# Substitutions in a minibinder against a DUF1801 domain-containing protein from Chloroflexota

Target sequence: MSEAIKDFIESINQDWQAKVCRQLDQTIREAIPDVEARIQYKKPHYLKNGKYAAVYGTAKGWVSFTIFNATSLQPPSDRFEASENGDRITLKILENQDVDYAQLGQMLKEAAATIG

Starting binder sequence: LDDEYKDYVSDQVDLNLDPNASEERRRRVLERAEREVLRRYLAYARANGGGLSEDERHAALERIAARVVERVIAAD

Backbone model:
């Protein structure tokens, strides 16, 4: 975990959101071993070879998690929203919702494989 | 109305705006979309007598934010 990502997560006021963000960071790093992380627009962005792979951030009532390069992915449920052109998908994570981090990791791996 | 509508706008911007957009373009899109979403949401809530349930409020904000952000990005 980079220092900037650690600082972002430590700044999170709601403990359940901080926990989800720690799990997302771990999931992304495991799925994309050479991923680079930076804070952009006040939230963590993850890049493979200089191209965006993932972003997450907190809202008052949820954590948003977006996968880039998602054109070939099929959303596994209606909890995922696709961008208009289909190149991104996002999951809105509510308090007390179960999150299948293994599924997210597989989706990340498949999307990132298209980044060359 | 608190600032929660801005979170719906931010999510839609992350979903649809070019991730390489300049900070100035992102700020401009956010500012315009936030203003329009608030305006549309207040008009919608007023038309419903201000009696929206929490679920109805969330659904309205999701729908309005998606439509507004699409139009603001296209116009920018």
């Amino acid at each position: 975990m980079s220092e900037a990502i650690k600082d972002f997560i430590e700044s999170i006021n709601q403990d359940w959101q901080a926990k989800v963000c720690r799990q997302l960071d771990q999931t992304i790093r495991e799925a994309i071993p050479d991923v680079e992380a930076r804070i952009q627009y006040k939230k963590p962005h993850y890049l493979k070879n200089g191209k965006y792979a993932a972003v997450y951030g907190t809202a008052k009532g949820w954590v948003s998690f977006t996968i880039f390069n998602a054109t070939s992915l099929q959303p596994p449920s209606d909890r995922f929203e696709a961008s208009e052109n289909g190149d991104r998908i996002t999951l809105k994570i509510l308090e007390n919702q179960d999150v299948d981090y293994a599924q997210l990791g597989q989706m990340l791996k498949e999307a990132a494989a298209t980044i060359g | 109305l608190d600032d929660e509508y801005k979170d719906y706008v931010s999510d839609q911007v992350d979903l649809n705006l070019d991730p390489n957009a300049s900070e100035e373009r992102r700020r401009r899109v956010l500012e315009r979309a936030e203003r329009e979403v608030l305006r549309r949401y207040l008009a919608y809530a007023r038309a419903n007598g201000g009696g929206l349930s929490e679920d109805e409020r969330h659904a309205a904000l999701e729908r309005i934010a998606a439509r507004v952000v699409e139009r603001v990005i296209a116009a920018d």

All structures and binding outcomes below were computed, and none was measured experimentally.

## L15S

The first candidate replaced binder L15, in helix 1, with serine. The leucine packed against target E81, A82, S83, R88, I89 and T90, and its backbone hydrogen-bonded to R88. In the L15S variant, predicted recognition of the target was far poorer than in the parent sequence, meaning the best design so far. No reliable pose emerged, but serine was probably too small and polar to fill the leucine's place.

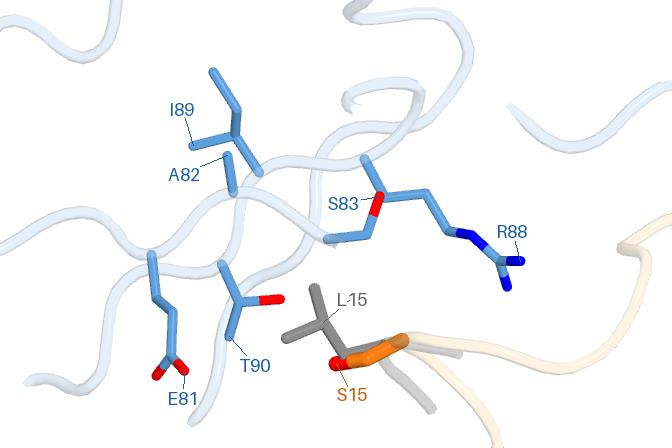
L15S, with the old side chain gray, the new one orange, and target E81, A82, S83, R88, I89 and T90 blue. Dashes in these pictures mark polar contacts in a single prediction; the discussion ignores those that don't recur across predictions.

## R26I

Binder R26, in helix 2, rested on target Y41 and held its positive charge near target K43. Benchmarked against the parent sequence, the R26I variant ranked about equally for predicted binding and was not kept. Isoleucine preserved the Y41 contact without the charge, suggesting that relieving this repulsion was not enough by itself.

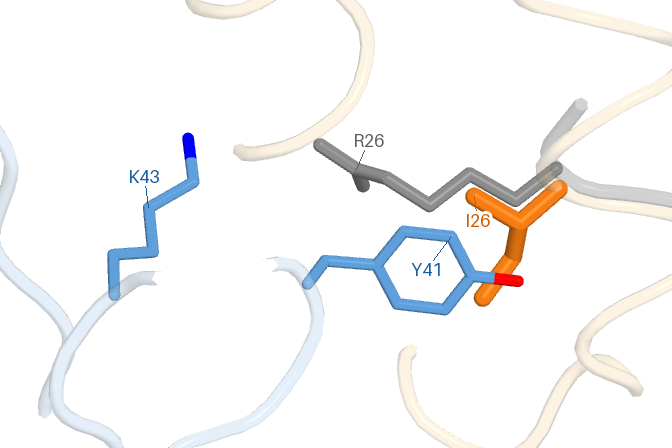
R26I beside target Y41 and K43.

## L15K

Consider L15K, which put lysine where the binder's leucine lay between target segments E81–S83 and R88–T90. Relative to the parent sequence, predicted affinity was lowered. The binder could not be placed with confidence. Lysine has a long hydrocarbon stem, but burying its charged tip may have been costly.

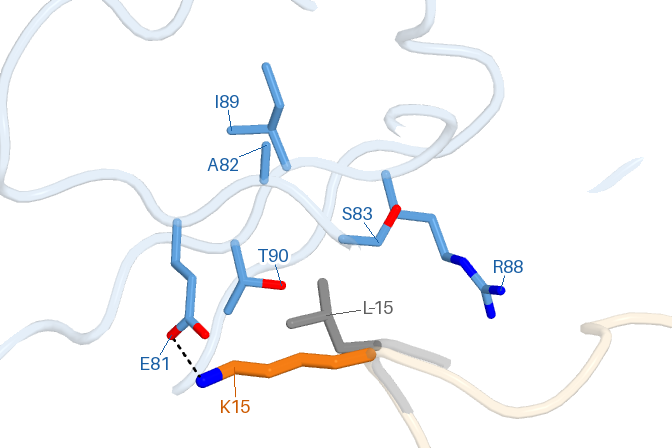
L15K among target E81–S83 and R88–T90.

## Q12R+L15K

This candidate paired lysine at the packed position 15 with arginine in place of binder Q12, a helix 1 residue that hydrogen-bonded to target E81. Introducing Q12R+L15K was predicted to lower binding. No dependable pose showed whether arginine reached E81, and any attraction between them apparently failed to make up for losing the leucine.

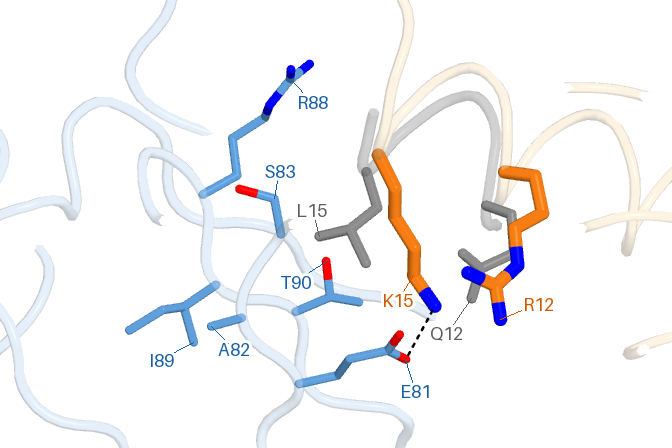
Q12R+L15K with target E81–S83 and R88–T90.

## L15Y

Here tyrosine replaced binder L15, bringing an aromatic ring to the target patch around A82 and I89. In the L15Y variant, modelled recognition was poorer than in the parent sequence. The bound arrangement was uncertain. A large, flat ring may fit badly where a compact, branched side chain sat.

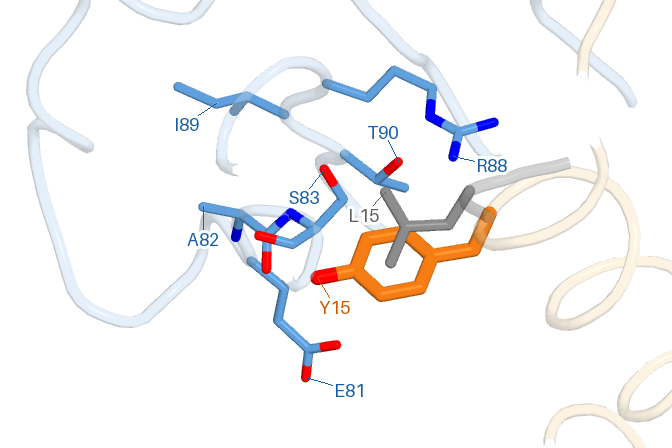
L15Y against target E81–S83 and R88–T90.

## N16S+A21M

Binder N16, in helix 1, hydrogen-bonded to the backbone of target E84 and, through its own backbone, to target R88. In the following loop, the backbone of binder A21 bonded to target Y41. Benchmarked against the parent sequence, N16S+A21M ranked about equally for predicted binding and was not carried forward.

S16 only grazed R88, and M21 found no lasting partner. Binder Q12, L15 and E70 lost contacts with target E81, A82 and E84, respectively, while binder R26 gained a hydrogen bond to target H45 and binder L30 met Y41. These gains and losses may have cancelled.

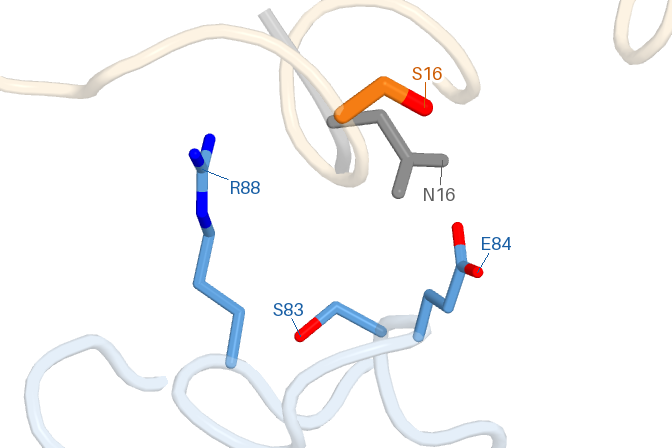
N16S near target S83, E84 and R88.

## R26Y+E62D

Consider R26Y+E62D. Binder R26 lay against target Y41 and near K43, while binder E62, in helix 3, formed a salt bridge with target K92. Predicted affinity was raised, and this candidate became the parent sequence.

Y26 still touched Y41, and the shorter D62 kept the salt bridge. Aromatic packing might explain why this candidate gained where R26I did not, but neither substitution was tested alone, so the credit could not be assigned.

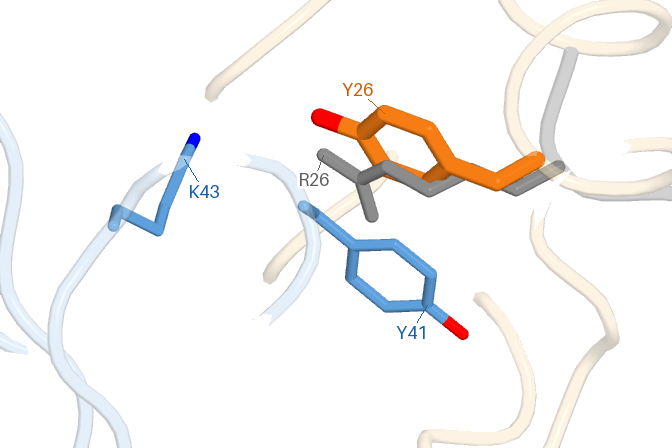
R26Y beside target Y41 and K43.

## P19E

In the binder's loop, P19 packed against target Y52 and F68, with backbone hydrogen bonds to target Q40, Y41 and Y52. Introducing P19E was predicted to lower binding. Glutamate retained only the packing against Y52. Proline's ring restricts the backbone, so it probably both supplied a nonpolar surface and held the loop in a shape suited to those hydrogen bonds.

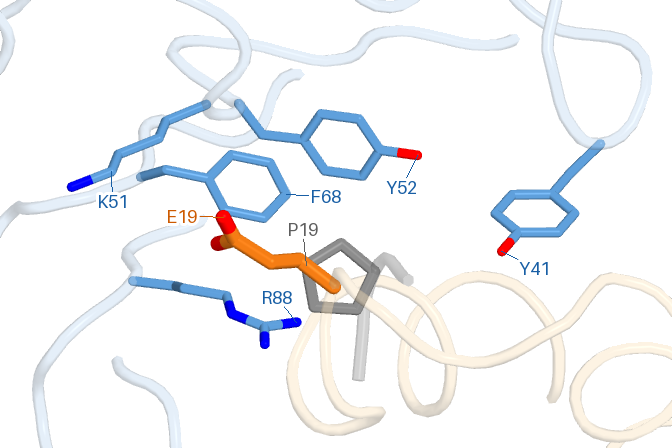
P19E with target Y41, K51, Y52, F68 and R88.

## L15Q

Glutamine, similar in size to leucine but polar, replaced binder L15 against target E81–S83 and R88–T90. In the L15Q variant, predicted recognition was far poorer than in the parent sequence. Q15 kept the backbone bond to R88 but packed only against T90. This suggested that much of the position's value lay in its nonpolar side chain.

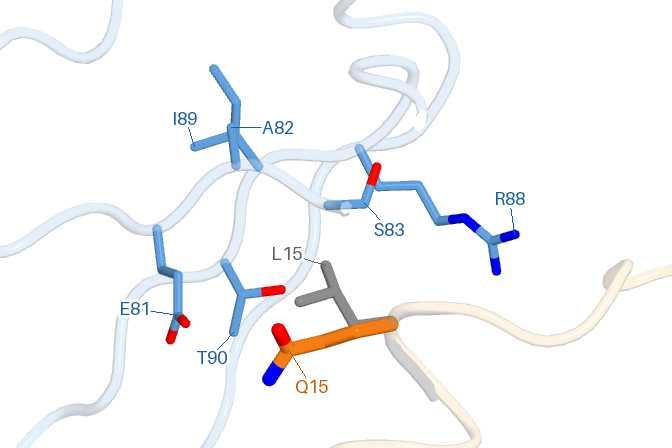
L15Q among target E81–S83 and R88–T90.

## L15K+R71E

This candidate put lysine at binder position 15, facing the target patch around I89, and reversed the charge of binder R71, a helix 3 residue with no persistent target contact. Benchmarked against the parent sequence, L15K+R71E ranked far lower for predicted binding. No trustworthy pose resulted. Lysine had already been unfavorable alone, although in an earlier parent sequence, so the share due to R71E remained unclear.

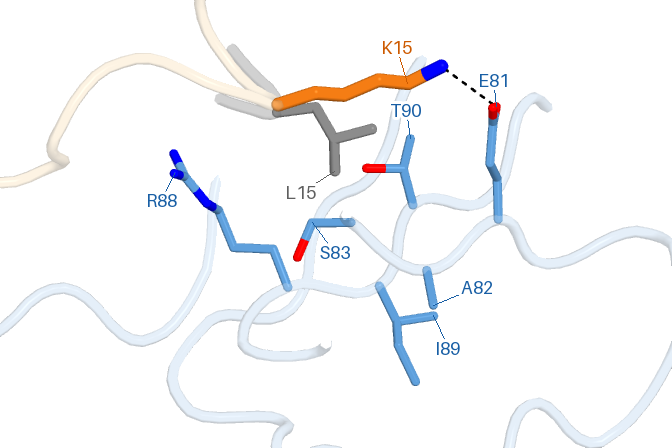
L15K facing target E81–S83 and R88–T90.

## L15E+Y26I

Consider L15E+Y26I. Binder L15 touched the target patch that included E81, and binder Y26 leaned on target Y41. Relative to the parent sequence, expected affinity was greatly lowered, and the complex could not be modelled confidently. A carboxylate beside E81 would plausibly suffer both repulsion and the cost of shedding water. Losing the ring at position 26 may also have contributed.

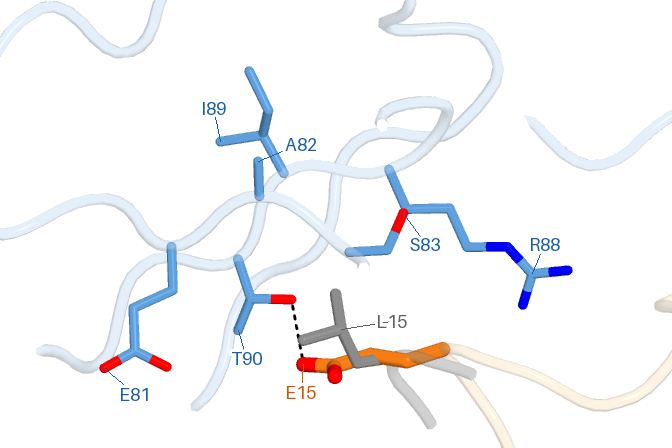
L15E with target E81–S83 and R88–T90.

## P19Y+S22R

Both substitutions fell in the binder's loop, where P19 engaged target Q40, Y41, Y52 and F68, and S22 just brushed Y41. Introducing P19Y+S22R was predicted to lower binding sharply. Without a reliable pose, new contacts could not be read. Loss of proline's rigidity would fit both this result and P19E, though the added bulk or the arginine could also have mattered.

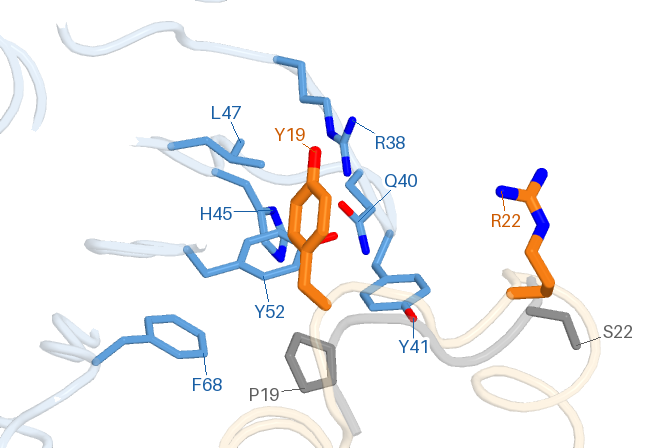
P19Y+S22R laid onto the parent sequence's pose, with target R38, Q40, Y41, H45, L47, Y52 and F68.

## Y8F+E70L

Binder Y8, in helix 1, rested against target W62. Binder E70, in helix 3, touched target E84, bringing negative charges together. In the Y8F+E70L variant, predicted recognition was greatly improved, and it became the parent sequence.

F8 kept the W62 contact without a hydroxyl, and L70 lay against E84 without a charge. Relief of repulsion and more hydrophobic packing were both plausible reasons, but the substitutions were not separated. The gain came even though binder D62 now sat near the like charge of target E81.

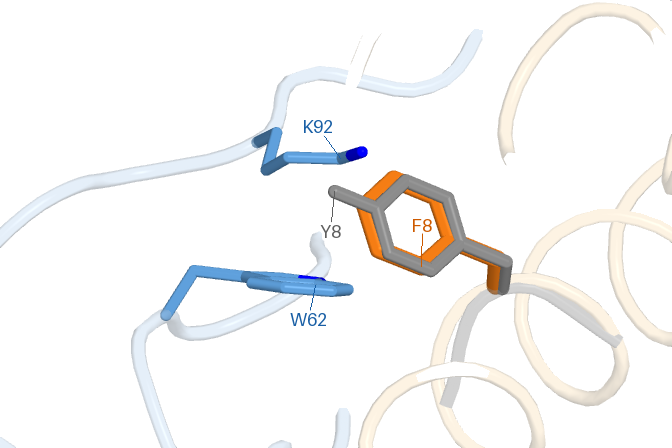
Y8F with target W62 and K92.

## L17Q+S22T

In the binder's loop, L17 hydrogen-bonded through its backbone to target R88, and S22 made glancing contact with target Y41. Benchmarked against the parent sequence, L17Q+S22T ranked far lower for predicted binding.

Both new residues kept those contacts, although binder E23 no longer packed against Y41. The contacts did not explain so large a drop; perhaps the original side chains helped shape the loop.

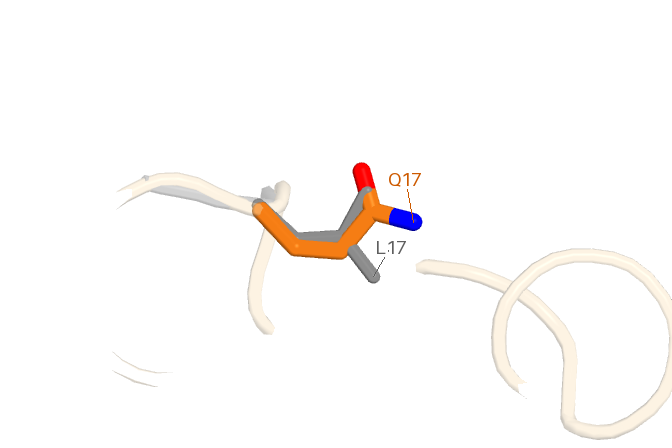
L17Q, with no target residue close enough to be drawn.

## D14I

Consider D14I. Binder D14, in helix 1, packed against target K43 and formed a salt bridge with it, while its backbone bonded to target R88. Relative to the parent sequence, predicted affinity was raised, and the substitution was carried forward.

I14 gave up the salt bridge, kept the backbone bond and packed against target Y41, K43 and V55. An exposed salt bridge often contributes little because water competes for both charges, so broader nonpolar contact probably outweighed its loss.

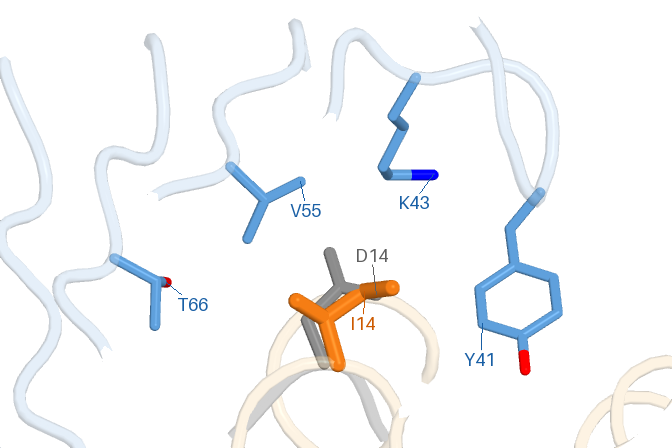
D14I among target Y41, K43, V55 and T66.

## N16D+D18E

Binder N16 lay against target S83 and hydrogen-bonded to target R88 and the E84 backbone. Binder D18, in the loop, only skimmed target Y41 and R88. Introducing N16D+D18E was predicted to lower binding.

Both new residues made only faint contacts. Binder D11 lost its packing on target W62, binder Q12 its bond to target E81, and binder I14 traded Y41 for target T66, while binder N20 gained a backbone bond to target Y52. Aspartate lacks asparagine's side-chain hydrogen-bond donor and might be repelled by E84, though D18E could have shared responsibility.

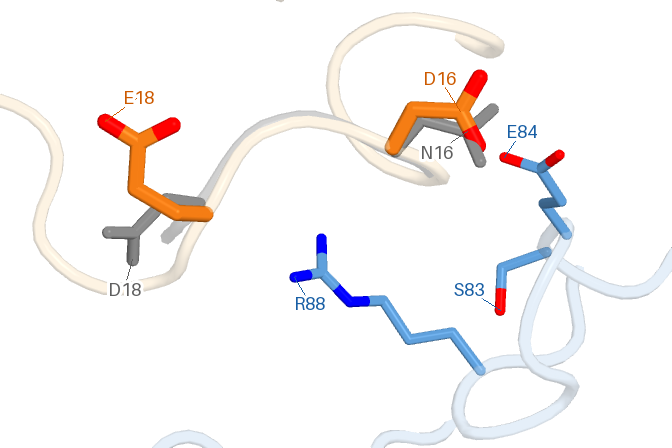
N16D+D18E near target S83, E84 and R88.

## L15Q+L17S

This candidate made two binder leucines polar: L15, which filled the target patch around I89, and L17, whose backbone bonded to target R88. In the L15Q+L17S variant, computed recognition was far poorer than in the parent sequence.

Q15 hydrogen-bonded to target E81 and T90 but packed only against E81 and S83. Both positions kept their backbone bonds to R88, whereas binder N16 lost its own, along with its S83 contact. The new hydrogen bonds apparently could not offset the losses.

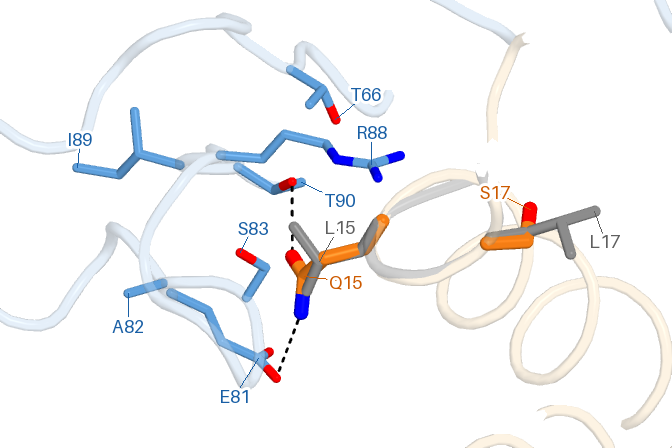
L15Q+L17S with target T66, E81–S83 and R88–T90.

## D11G+L15S

Binder D11, in helix 1, hydrogen-bonded to target W62 and S64 and lay against W62. One turn along, L15 contacted target E81–S83 and R88–T90. Benchmarked against the parent sequence, D11G+L15S ranked far lower for predicted binding.

G11 made no stable contact, and S15 offered only a hydrogen bond to T90. Binder Q12, I14 and N16 lost contacts with target E81, V55 and S83, respectively, suggesting a loosened helix. Because L15S alone had been very unfavorable, the cost of D11G remained unknown.

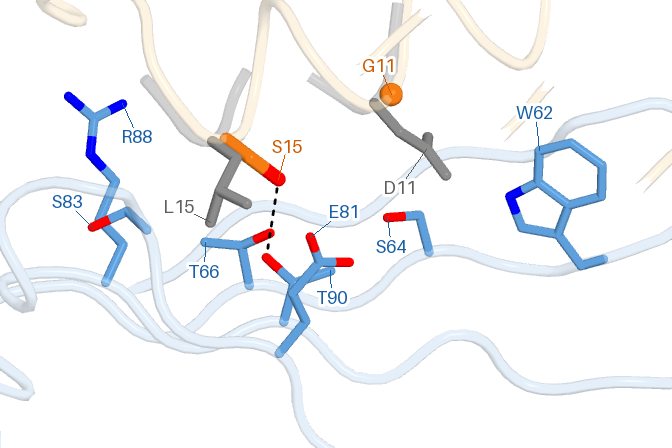
D11G+L15S with target W62, S64, T66, E81, S83, R88 and T90.

## Y8F+D14I+R26Y+E62D+E70L

The best design carried these five substitutions. It ranked far above the start for predicted binding, and its interface was modelled with confidence.

Final binder sequence: LDDEYKDFVSDQVILNLDPNASEERYRRVLERAEREVLRRYLAYARANGGGLSEDERHAALDRIAARVVLRVIAAD

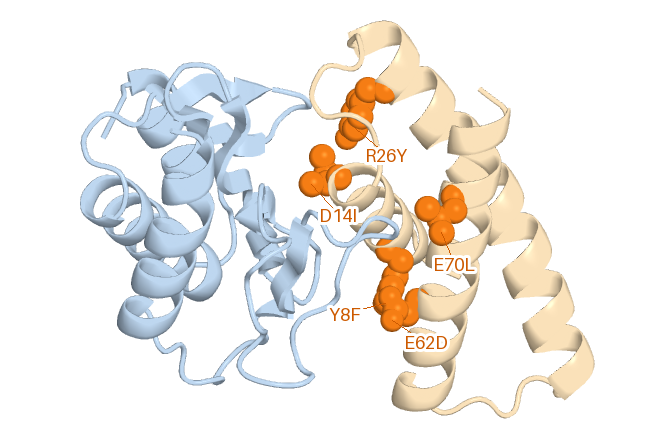
The whole final complex, with the target pale blue, the binder pale orange and side chains that differ from the start as orange spheres.

## What this target wanted from a binder

The predictions most consistently favored leucine at binder position 15, against target E81–S83 and R88–T90. Small, polar, charged and aromatic replacements all ranked lower. Next to it, they favored isoleucine over aspartate at position 14, facing target Y41, K43 and V55.

Around this nonpolar center, the favored designs retained hydrogen bonds from binder D11 to target W62 and S64, from binder Q12 to target E81, and from binder N16 to the backbone of target E84. The backbone of binder positions 14–17 held target R88. In the binder's loop, the predictions favored proline at 19, against target Y52 and F68, and keeping L17 and S22 together.

With less certainty, because the substitutions came in pairs, they favored binder F8 against target W62, binder Y26 against target Y41, uncharged binder L70 beside target E84, and aspartate at binder position 62. They argued against replacing the loop's proline, giving up the packing of L15 for extra hydrogen bonds, or assuming that a side chain is free to change because it makes little contact with the target.